# Fitting a nanobody to a bacterial glutaredoxin domain

How does a protein grip a surface where hydrocarbon side chains, charged groups and exposed backbone lie side by side? Covering the hydrocarbon is usually favorable, but each polar group that loses its water needs a new partner. That was the problem posed by a stretch of helix, loop and strand on our target, a bacterial glutaredoxin domain-containing protein.

The target sequence was: MDKVLIFGKDDCPYTSGAREDYIGRGIPFEYINVKKSKDGMKKMLEYSGGRREVPVIVEGKKITVGFGGGT

The starting nanobody was: QLQLVESGGGLVQAGGSMRLSCAASGTLIIPMMGWHRQAPGKQRELVARIAGGRTDYDDSVKGRFTISRDNTKNTVYLQMNSLKVEDTAVYYCAALAERPGDVTTYDLYWGQGTQVTVSS

Co-folded model of the target and the binder:
């Protein structure tokens, strides 16, 4: 199983919401702060097809932009 | 490193009660702890989990099982009441914790398991 990736920003409430939701469901994940990593931003844009909105959540082949109806 | 040690399992009559405990060693931040079980020939399945003030239970145990946590001891408990033969399984403690040296990654850690056997 590929590890879940959550791309986001520390000051984004939807990013924080996603991290809290995955913790609450006991799902392992890696968080990538795209403001602190140029490689992280590049990878996020590759997954999102150029969309810069956060969070971007990668679960294997499934890619979701946003959490809880927001970015 | 995180180690999880389960205790409290054993043999019990149907209708009886049993309490499981799981102590986490180490200094990692552990935002979620829980219990899973695995019956022979079946996949490991969630029983209960606790994260902050949030608890979740599998439908098969609601009203019979209660999860609780003592954060000062990093210890999670499972009170099992009205036990059924179908509850027979190896019960595993689970913890979602920060990876040592990488606070952005959360990994799931497992105990070795404790056998619960419910006889009719």
């Amino acid at each position: 199983m590929d590890k879940v990736l959550i791309f986001g920003k520390d000051d984004c409430p939807y990013t924080s919401g996603a991290r809290e939701d995955y913790i609450g469901r006991g799902i392992p994940f890696e968080y990538i702060n795209v403001k602190k990593s140029k490689d992280g931003m590049k990878k996020m844009l590759e997954y999102s097809g150029g969309r810069r909105e956060v969070p971007v959540i990668v679960e294997g082949k499934k890619i979701t932009v946003g959490f809880g109806g927001g970015t | 490193q995180l180690q999880l040690v389960e205790s409290g399992g054993g043999l019990v009559q149907a209708g009886g009660s049993m309490r499981l405990s799981c102590a986490a060693s180490g200094t990692l931040i552990i935002p979620m702890m829980g219990w899973h079980r695995q019956a022979p020939g079946k996949q490991r399945e969630l029983v209960a989990r606790i994260a902050g003030g949030r608890t979740d239970y599998d439908d098969s145990v609601k009203g019979r099982f209660t999860i609780s946590r003592d954060n000062t001891k990093n210890t999670v408990y499972l009170q099992m009441n009205s036990l059924k033969v179908e509850d027979t399984a190896v019960y595993y403690c689970a913890a979602l914790a920060e990876r040592p040296g990488d606070v952005t990654t959360y990994d799931l850690y497992w105990g070795q398991g404790t056998q619960v056997t419910v006889s009719s």

Every structure and every effect on binding described here came from computational prediction, and none was measured. Residues are numbered sequentially along each chain, without an antibody scheme.

At the outset, the binder's CDR1 and CDR2 loops met the target around Ile23 to Gly26, where a helix ends, while CDR3 ran along the strand bearing Phe29 and Tyr31. Each candidate was made from the best design so far, the baseline, and compared with it.

## P31L

With P31L, the modelled interaction got far weaker. Pro31 in CDR1 had rested against the target's Ile23, and the leucine candidate could not be placed reliably. Proline restricts the backbone, so its removal may have loosened the loop in this sequence. The starting design remained the baseline.

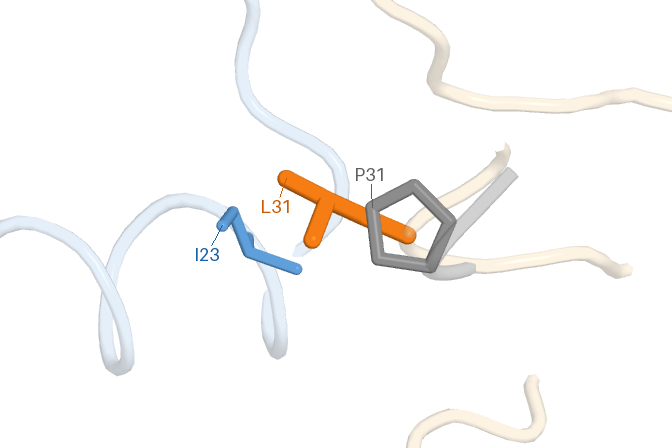
P31L is overlaid on the earlier pose, with the old side chain gray, the new one orange and the target's Ile23 blue. Dashes in these pictures mark polar contacts in a single prediction; the text goes by what most predictions agree on, which may be fewer bonds.

## A51G

A51G left predicted binding about the same. Alanine and glycine at this CDR2 position both just grazed the target's Gly24. Elsewhere, binder Arg54 gained a salt bridge to target Asp21, while binder Tyr106 lost its packing against target Ile23. Those changes may have cancelled, and the mutation was not kept.

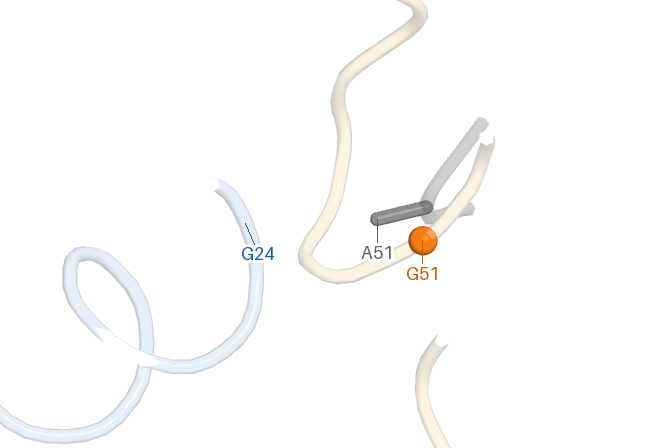
A51G is shown beside the target's Gly24.

## T105V

The T105V candidate was predicted to bind more tightly, and it became the baseline. Thr105 in CDR3 had leaned on the target's Lys3; valine kept that contact and also reached Glu30. Valine has nearly threonine's shape, with a methyl replacing the hydroxyl, which plausibly suited the hydrocarbon stems of these charged side chains.

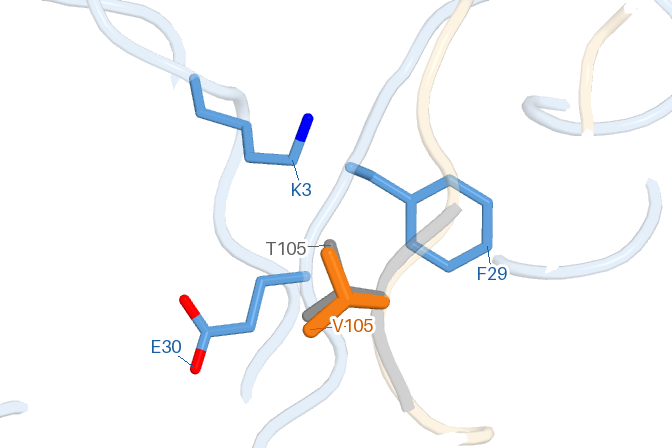
T105V is shown with the target's Lys3, Phe29 and Glu30.

## R49E

R49E was expected to hurt badly. Arg49 in CDR2 had hydrogen-bonded to the backbone of the target's Gly24 and lain against Arg25. With glutamate, no dependable arrangement emerged. The end of a helix exposes carbonyl oxygens, and a carboxylate, unable to donate a hydrogen bond, was probably a poor partner for them.

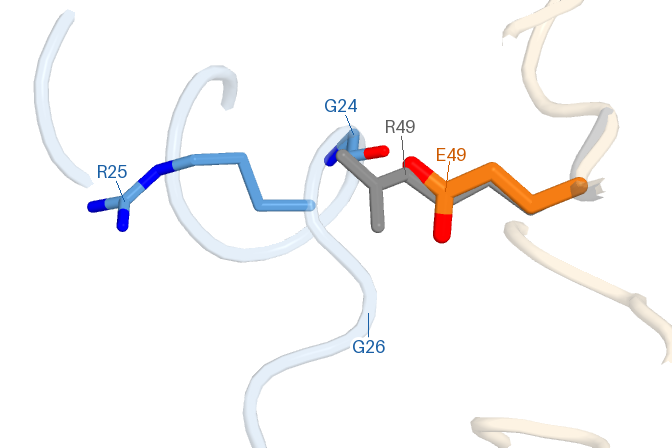
R49E is superimposed on the earlier pose near the target's Gly24, Arg25 and Gly26.

## A51Q

A51Q was predicted to destabilize the complex severely. The binder's alanine had only brushed the target's Gly24, yet glutamine left the whole docking uncertain. Since glycine had been tolerated, the likely difficulty was finding room for a longer side chain.

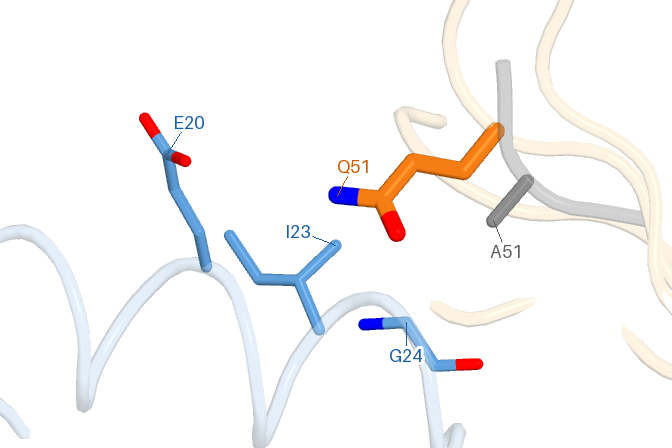
A51Q appears with the target's Glu20, Ile23 and Gly24.

## Y106Q

The modelled interaction became much weaker with Y106Q. In the baseline, Tyr106 of CDR3 nestled against the target's Ile23 and Phe29, and its backbone hydrogen-bonded to Lys3 and to the backbone of Phe29. Glutamine gave no trustworthy placement. It could in principle make the same backbone bonds, which suggested that the aromatic ring helped hold them in register.

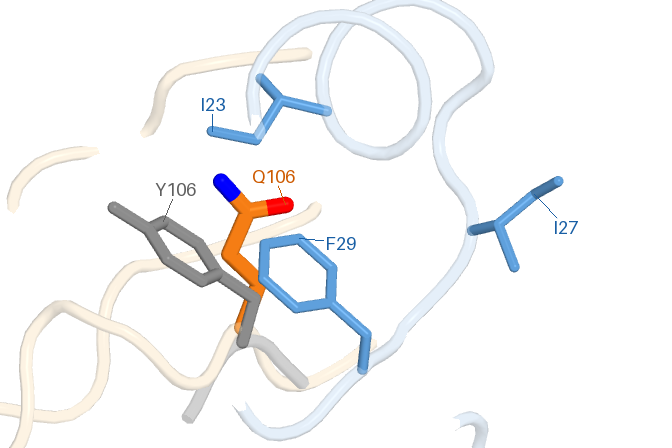
Y106Q is laid over the earlier pose beside the target's Ile23, Ile27 and Phe29.

## R99D

The R99D candidate was expected to be a far weaker binder. Arg99 in CDR3 had sat near the target's Lys3, positive beside positive, so we might have anticipated a salt bridge from aspartate. But it found no lasting contact. Meanwhile, binder Asp102 came close to the similarly negative target Glu30, and binder Tyr106 lost its backbone bond to Lys3. The reversal apparently disturbed the loop and exchanged one repulsion for another.

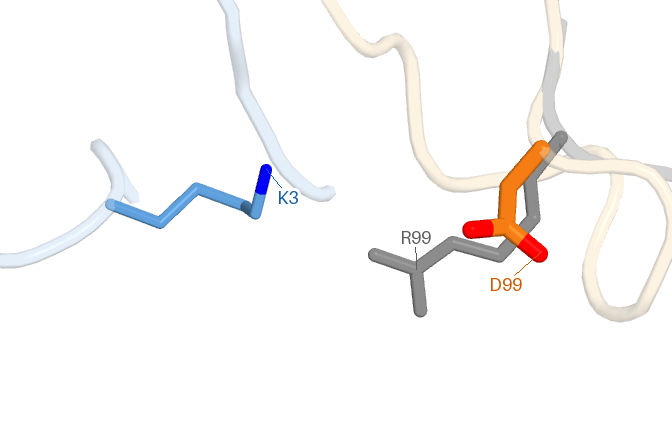
R99D is shown with the target's Lys3.

## L96I

With L96I, the nanobody was predicted to bind more weakly. Leu96 in CDR3 had covered the target's Ile23, Gly26 and Pro28; isoleucine traded Ile23 for Ile27. The binder's Met32 also moved its contact from Gly26 to Ile23. Branching closer to the backbone seemed to fit this patch less well, despite similar hydrophobicity.

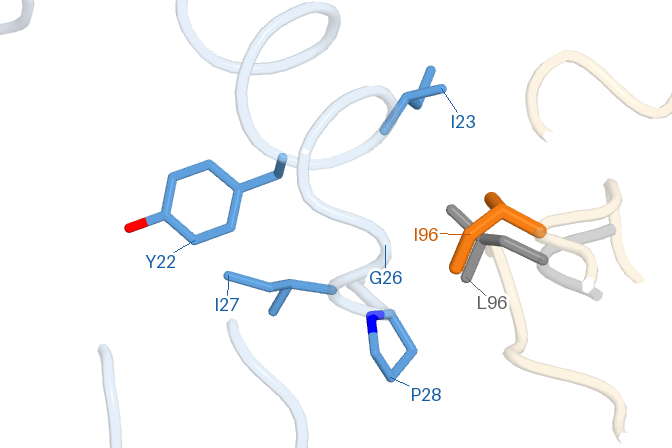
L96I appears among the target's Tyr22, Ile23, Gly26, Ile27 and Pro28.

## Y106P

Y106P was predicted to destabilize the complex greatly. The binder's tyrosine had packed against the target's Ile23 and Phe29, and with proline the binding geometry was unresolved. Proline lacks both the aromatic ring and the amide hydrogen used in strand pairing, so it probably compromised the packing and the backbone bond to Phe29 together.

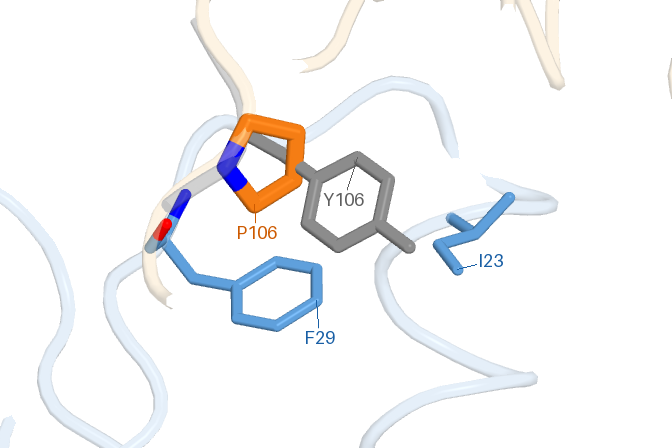
Y106P is overlaid on the earlier pose with the target's Ile23 and Phe29.

## L108Q

L108Q made the modelled interaction far weaker. Leu108 in CDR3 had sat against the target's Pro28, whereas glutamine only skimmed Pro28 and Gly26. Binder Leu96 picked up target Ile27, without rescuing the candidate. A polar amide was presumably a poor cover for proline's nonpolar ring.

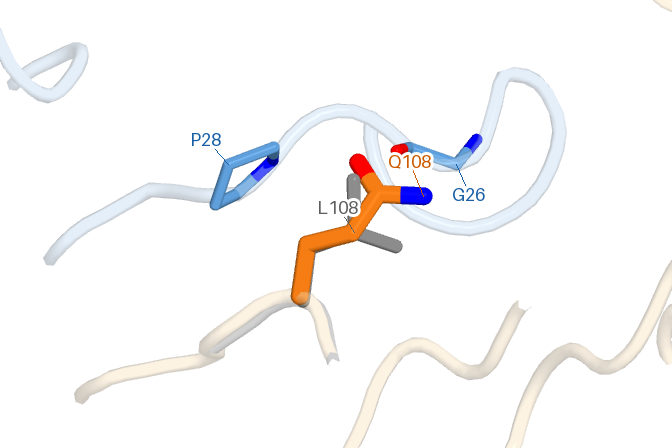
L108Q is shown beside the target's Gly26 and Pro28.

## R49T

Much weaker binding was predicted for R49T. Threonine preserved the hydrogen bond to the backbone of the target's Gly24 but lost the packing against Arg25, while binder Met32 gained contact with target Ile23. Taken with R49E, this suggested that a hydrogen bond alone was insufficient, and that arginine's reach or charge mattered too.

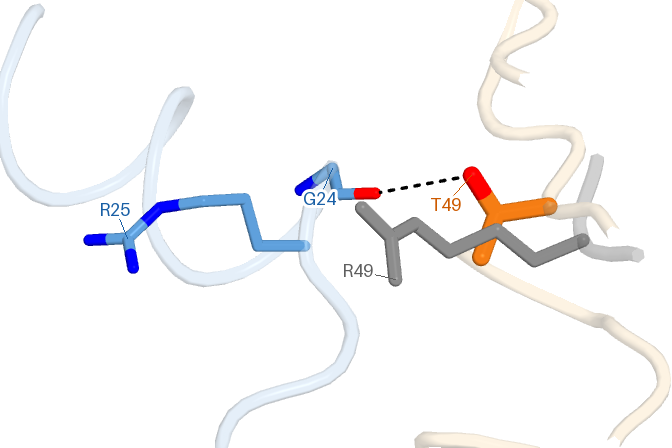
R49T appears with the target's Gly24 and Arg25.

## A51I

A51I was expected to hurt a great deal. Where the binder's alanine had lightly touched the target's Gly24, isoleucine yielded no convincing complex. Polar glutamine and nonpolar isoleucine had now fared alike, pointing to size as the limit.

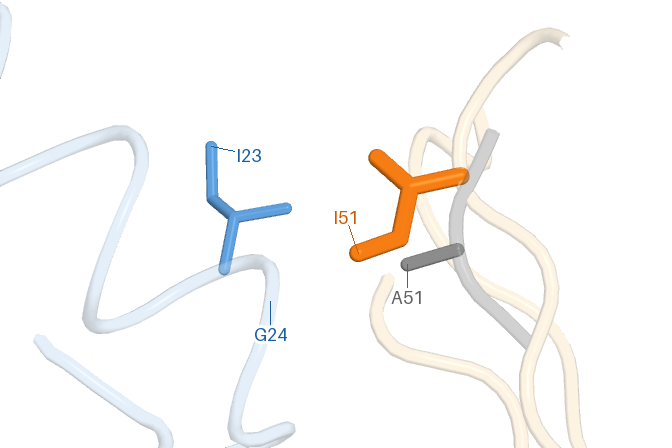
A51I is shown near the target's Ile23 and Gly24.

## A51S

With A51S, the modelled interaction was essentially unchanged. Serine made only glancing contact with the target's Ile23 and Gly24, and its hydroxyl found no hydrogen bond across the interface. This fitted the idea that the position mainly needed to stay small. The baseline kept alanine.

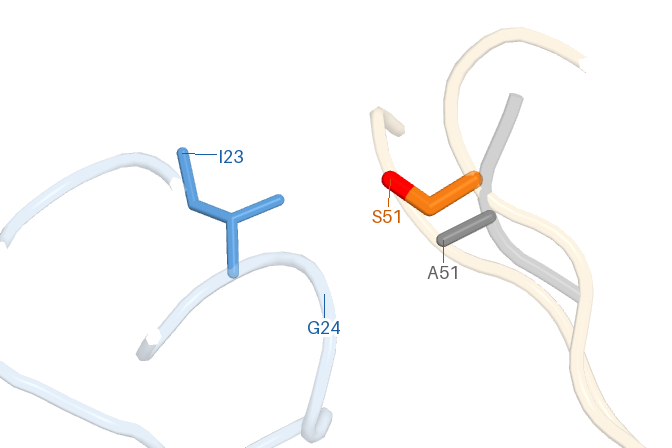
A51S is shown near the target's Ile23 and Gly24.

## D107W

The D107W candidate was predicted to bind far more weakly. Asp107 in CDR3 had formed a salt bridge with the target's Lys3, and with tryptophan the nanobody had no well-defined position. The mutation removed a charge and added considerable bulk, and either could have been responsible.

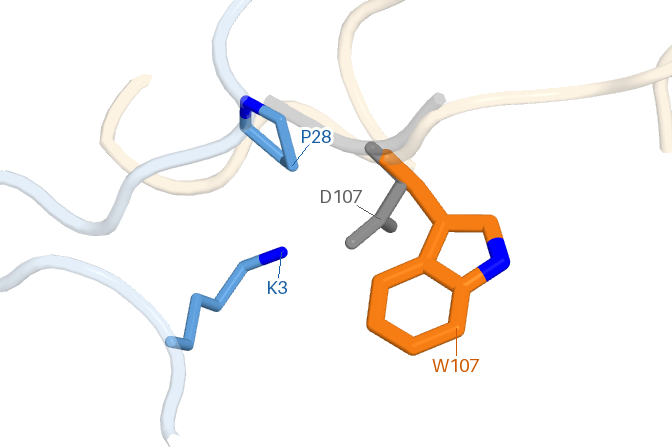
D107W is superimposed on the earlier pose beside the target's Lys3 and Pro28.

## D56W

D56W was expected to give a weaker binder. Asp56 in CDR2 had scarcely reached the target's Gly24, and tryptophan made no consistent contact despite its size. So small a change in contacts did not explain the decline.

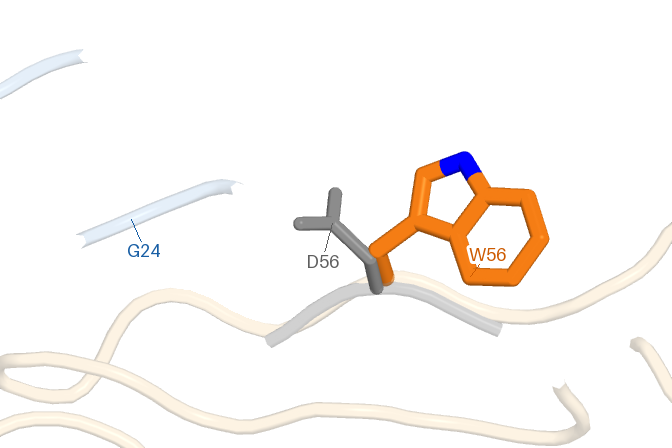
D56W appears with the target's Gly24.

## P31L

P31L, made on the baseline carrying T105V, was predicted to stabilize the complex and was carried forward. Leucine packed against the target's Ile23, as proline had, and the contact changes lay over in CDR3. Binder Val103 now met target Glu30 and Ile32, and binder Tyr106 gained a hydrogen bond to target Arg19. The binder's Arg99 no longer sat near the like charge of Lys3, while its Val105 gave up contact with Lys3 and Glu30.

Recall that this mutation had been expected to hurt badly in the starting design. The backgrounds differed only by T105V, so valine may have allowed CDR3 to settle differently when leucine arrived, although the contacts did not establish how.

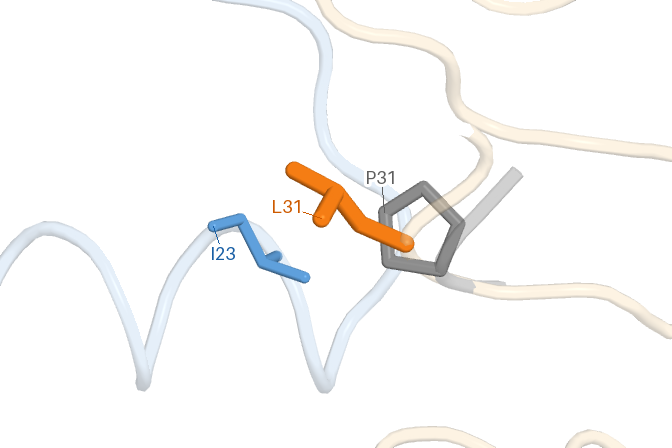
P31L is shown beside the target's Ile23.

## T104R

The modelled interaction got much weaker with T104R. Thr104 in CDR3 had lain against the target's Tyr31 and paired with it backbone to backbone. Arginine held no persistent contact, and the binder shifted on the target. Threonine's branched side chain favors an extended backbone, so it may have supported a pairing that flexible arginine could not maintain.

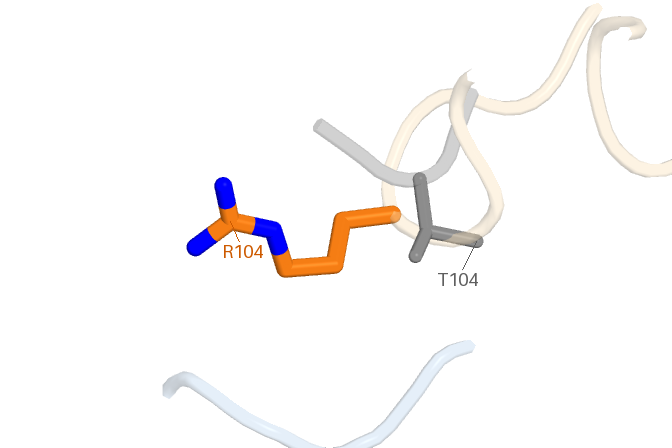
T104R is shown with the old binder laid onto the new pose and no target residue close enough to draw.

## L108P

L108P was expected to produce a far weaker binder. The binder's leucine had covered the target's Pro28, and the proline candidate could not be docked with confidence. Proline may have distorted the CDR3 backbone, but the glutamine result suggested that losing leucine's nonpolar reach was costly in itself.

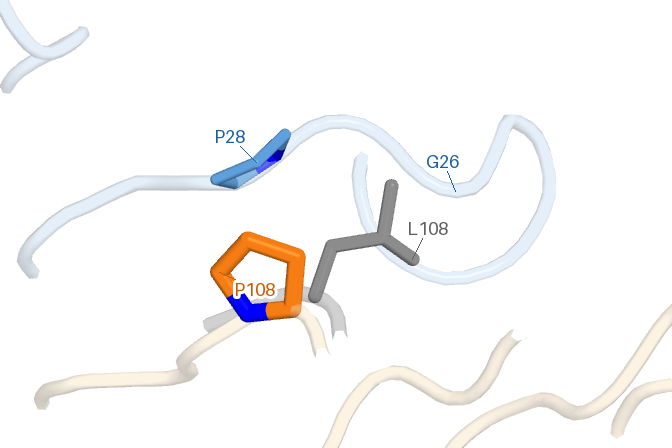
L108P is overlaid on the earlier pose near the target's Gly26 and Pro28.

## P31L+T105V

The best design overall carried P31L+T105V. It was predicted to bind far more tightly than the starting nanobody, with a confidently modelled interface.

Its sequence was: QLQLVESGGGLVQAGGSMRLSCAASGTLIILMMGWHRQAPGKQRELVARIAGGRTDYDDSVKGRFTISRDNTKNTVYLQMNSLKVEDTAVYYCAALAERPGDVTVYDLYWGQGTQVTVSS

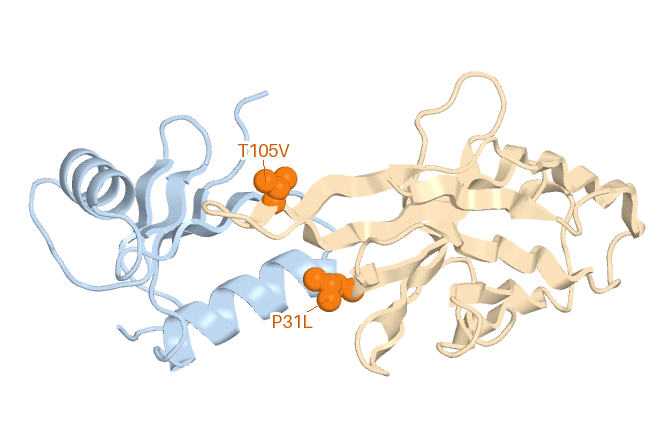
The whole final complex is shown with the target pale blue, the binder pale orange and the side chains of P31L+T105V as orange spheres.

So what did this target want from a binder? The predictions favored a CDR3 that paired with the target's strand, through the backbones of binder Thr104 and Tyr106 opposite target Tyr31 and Phe29. Side chains seemed to support that pairing, with branched threonine preferred at 104 and an aromatic ring at 106, whose tyrosine also bonded to target Arg19.

Around that core, they favored nonpolar packing of a particular shape: binder Leu31 and Leu96 on target Ile23, binder Leu108 on target Pro28, and binder Val103 against target Glu30 and Ile32. Leucine at 31 was favored only with valine at 105, even though that valine ended up without a steady target contact. The polar anchors to retain were the binder's long, positive Arg49 at target Gly24 and Arg25, and its negative Asp107 opposite target Lys3.

The predictions argued against bulk at binder position 51, where only alanine, glycine and serine were tolerated among the residues tried. They also disfavored tryptophan at 56 or 107, isoleucine at 96, arginine at 104, and glutamine or proline at 106 or 108. Finally, they favored leaving both Arg49 and Arg99 in place, even where a nearby positive charge on the target made an acidic replacement look attractive.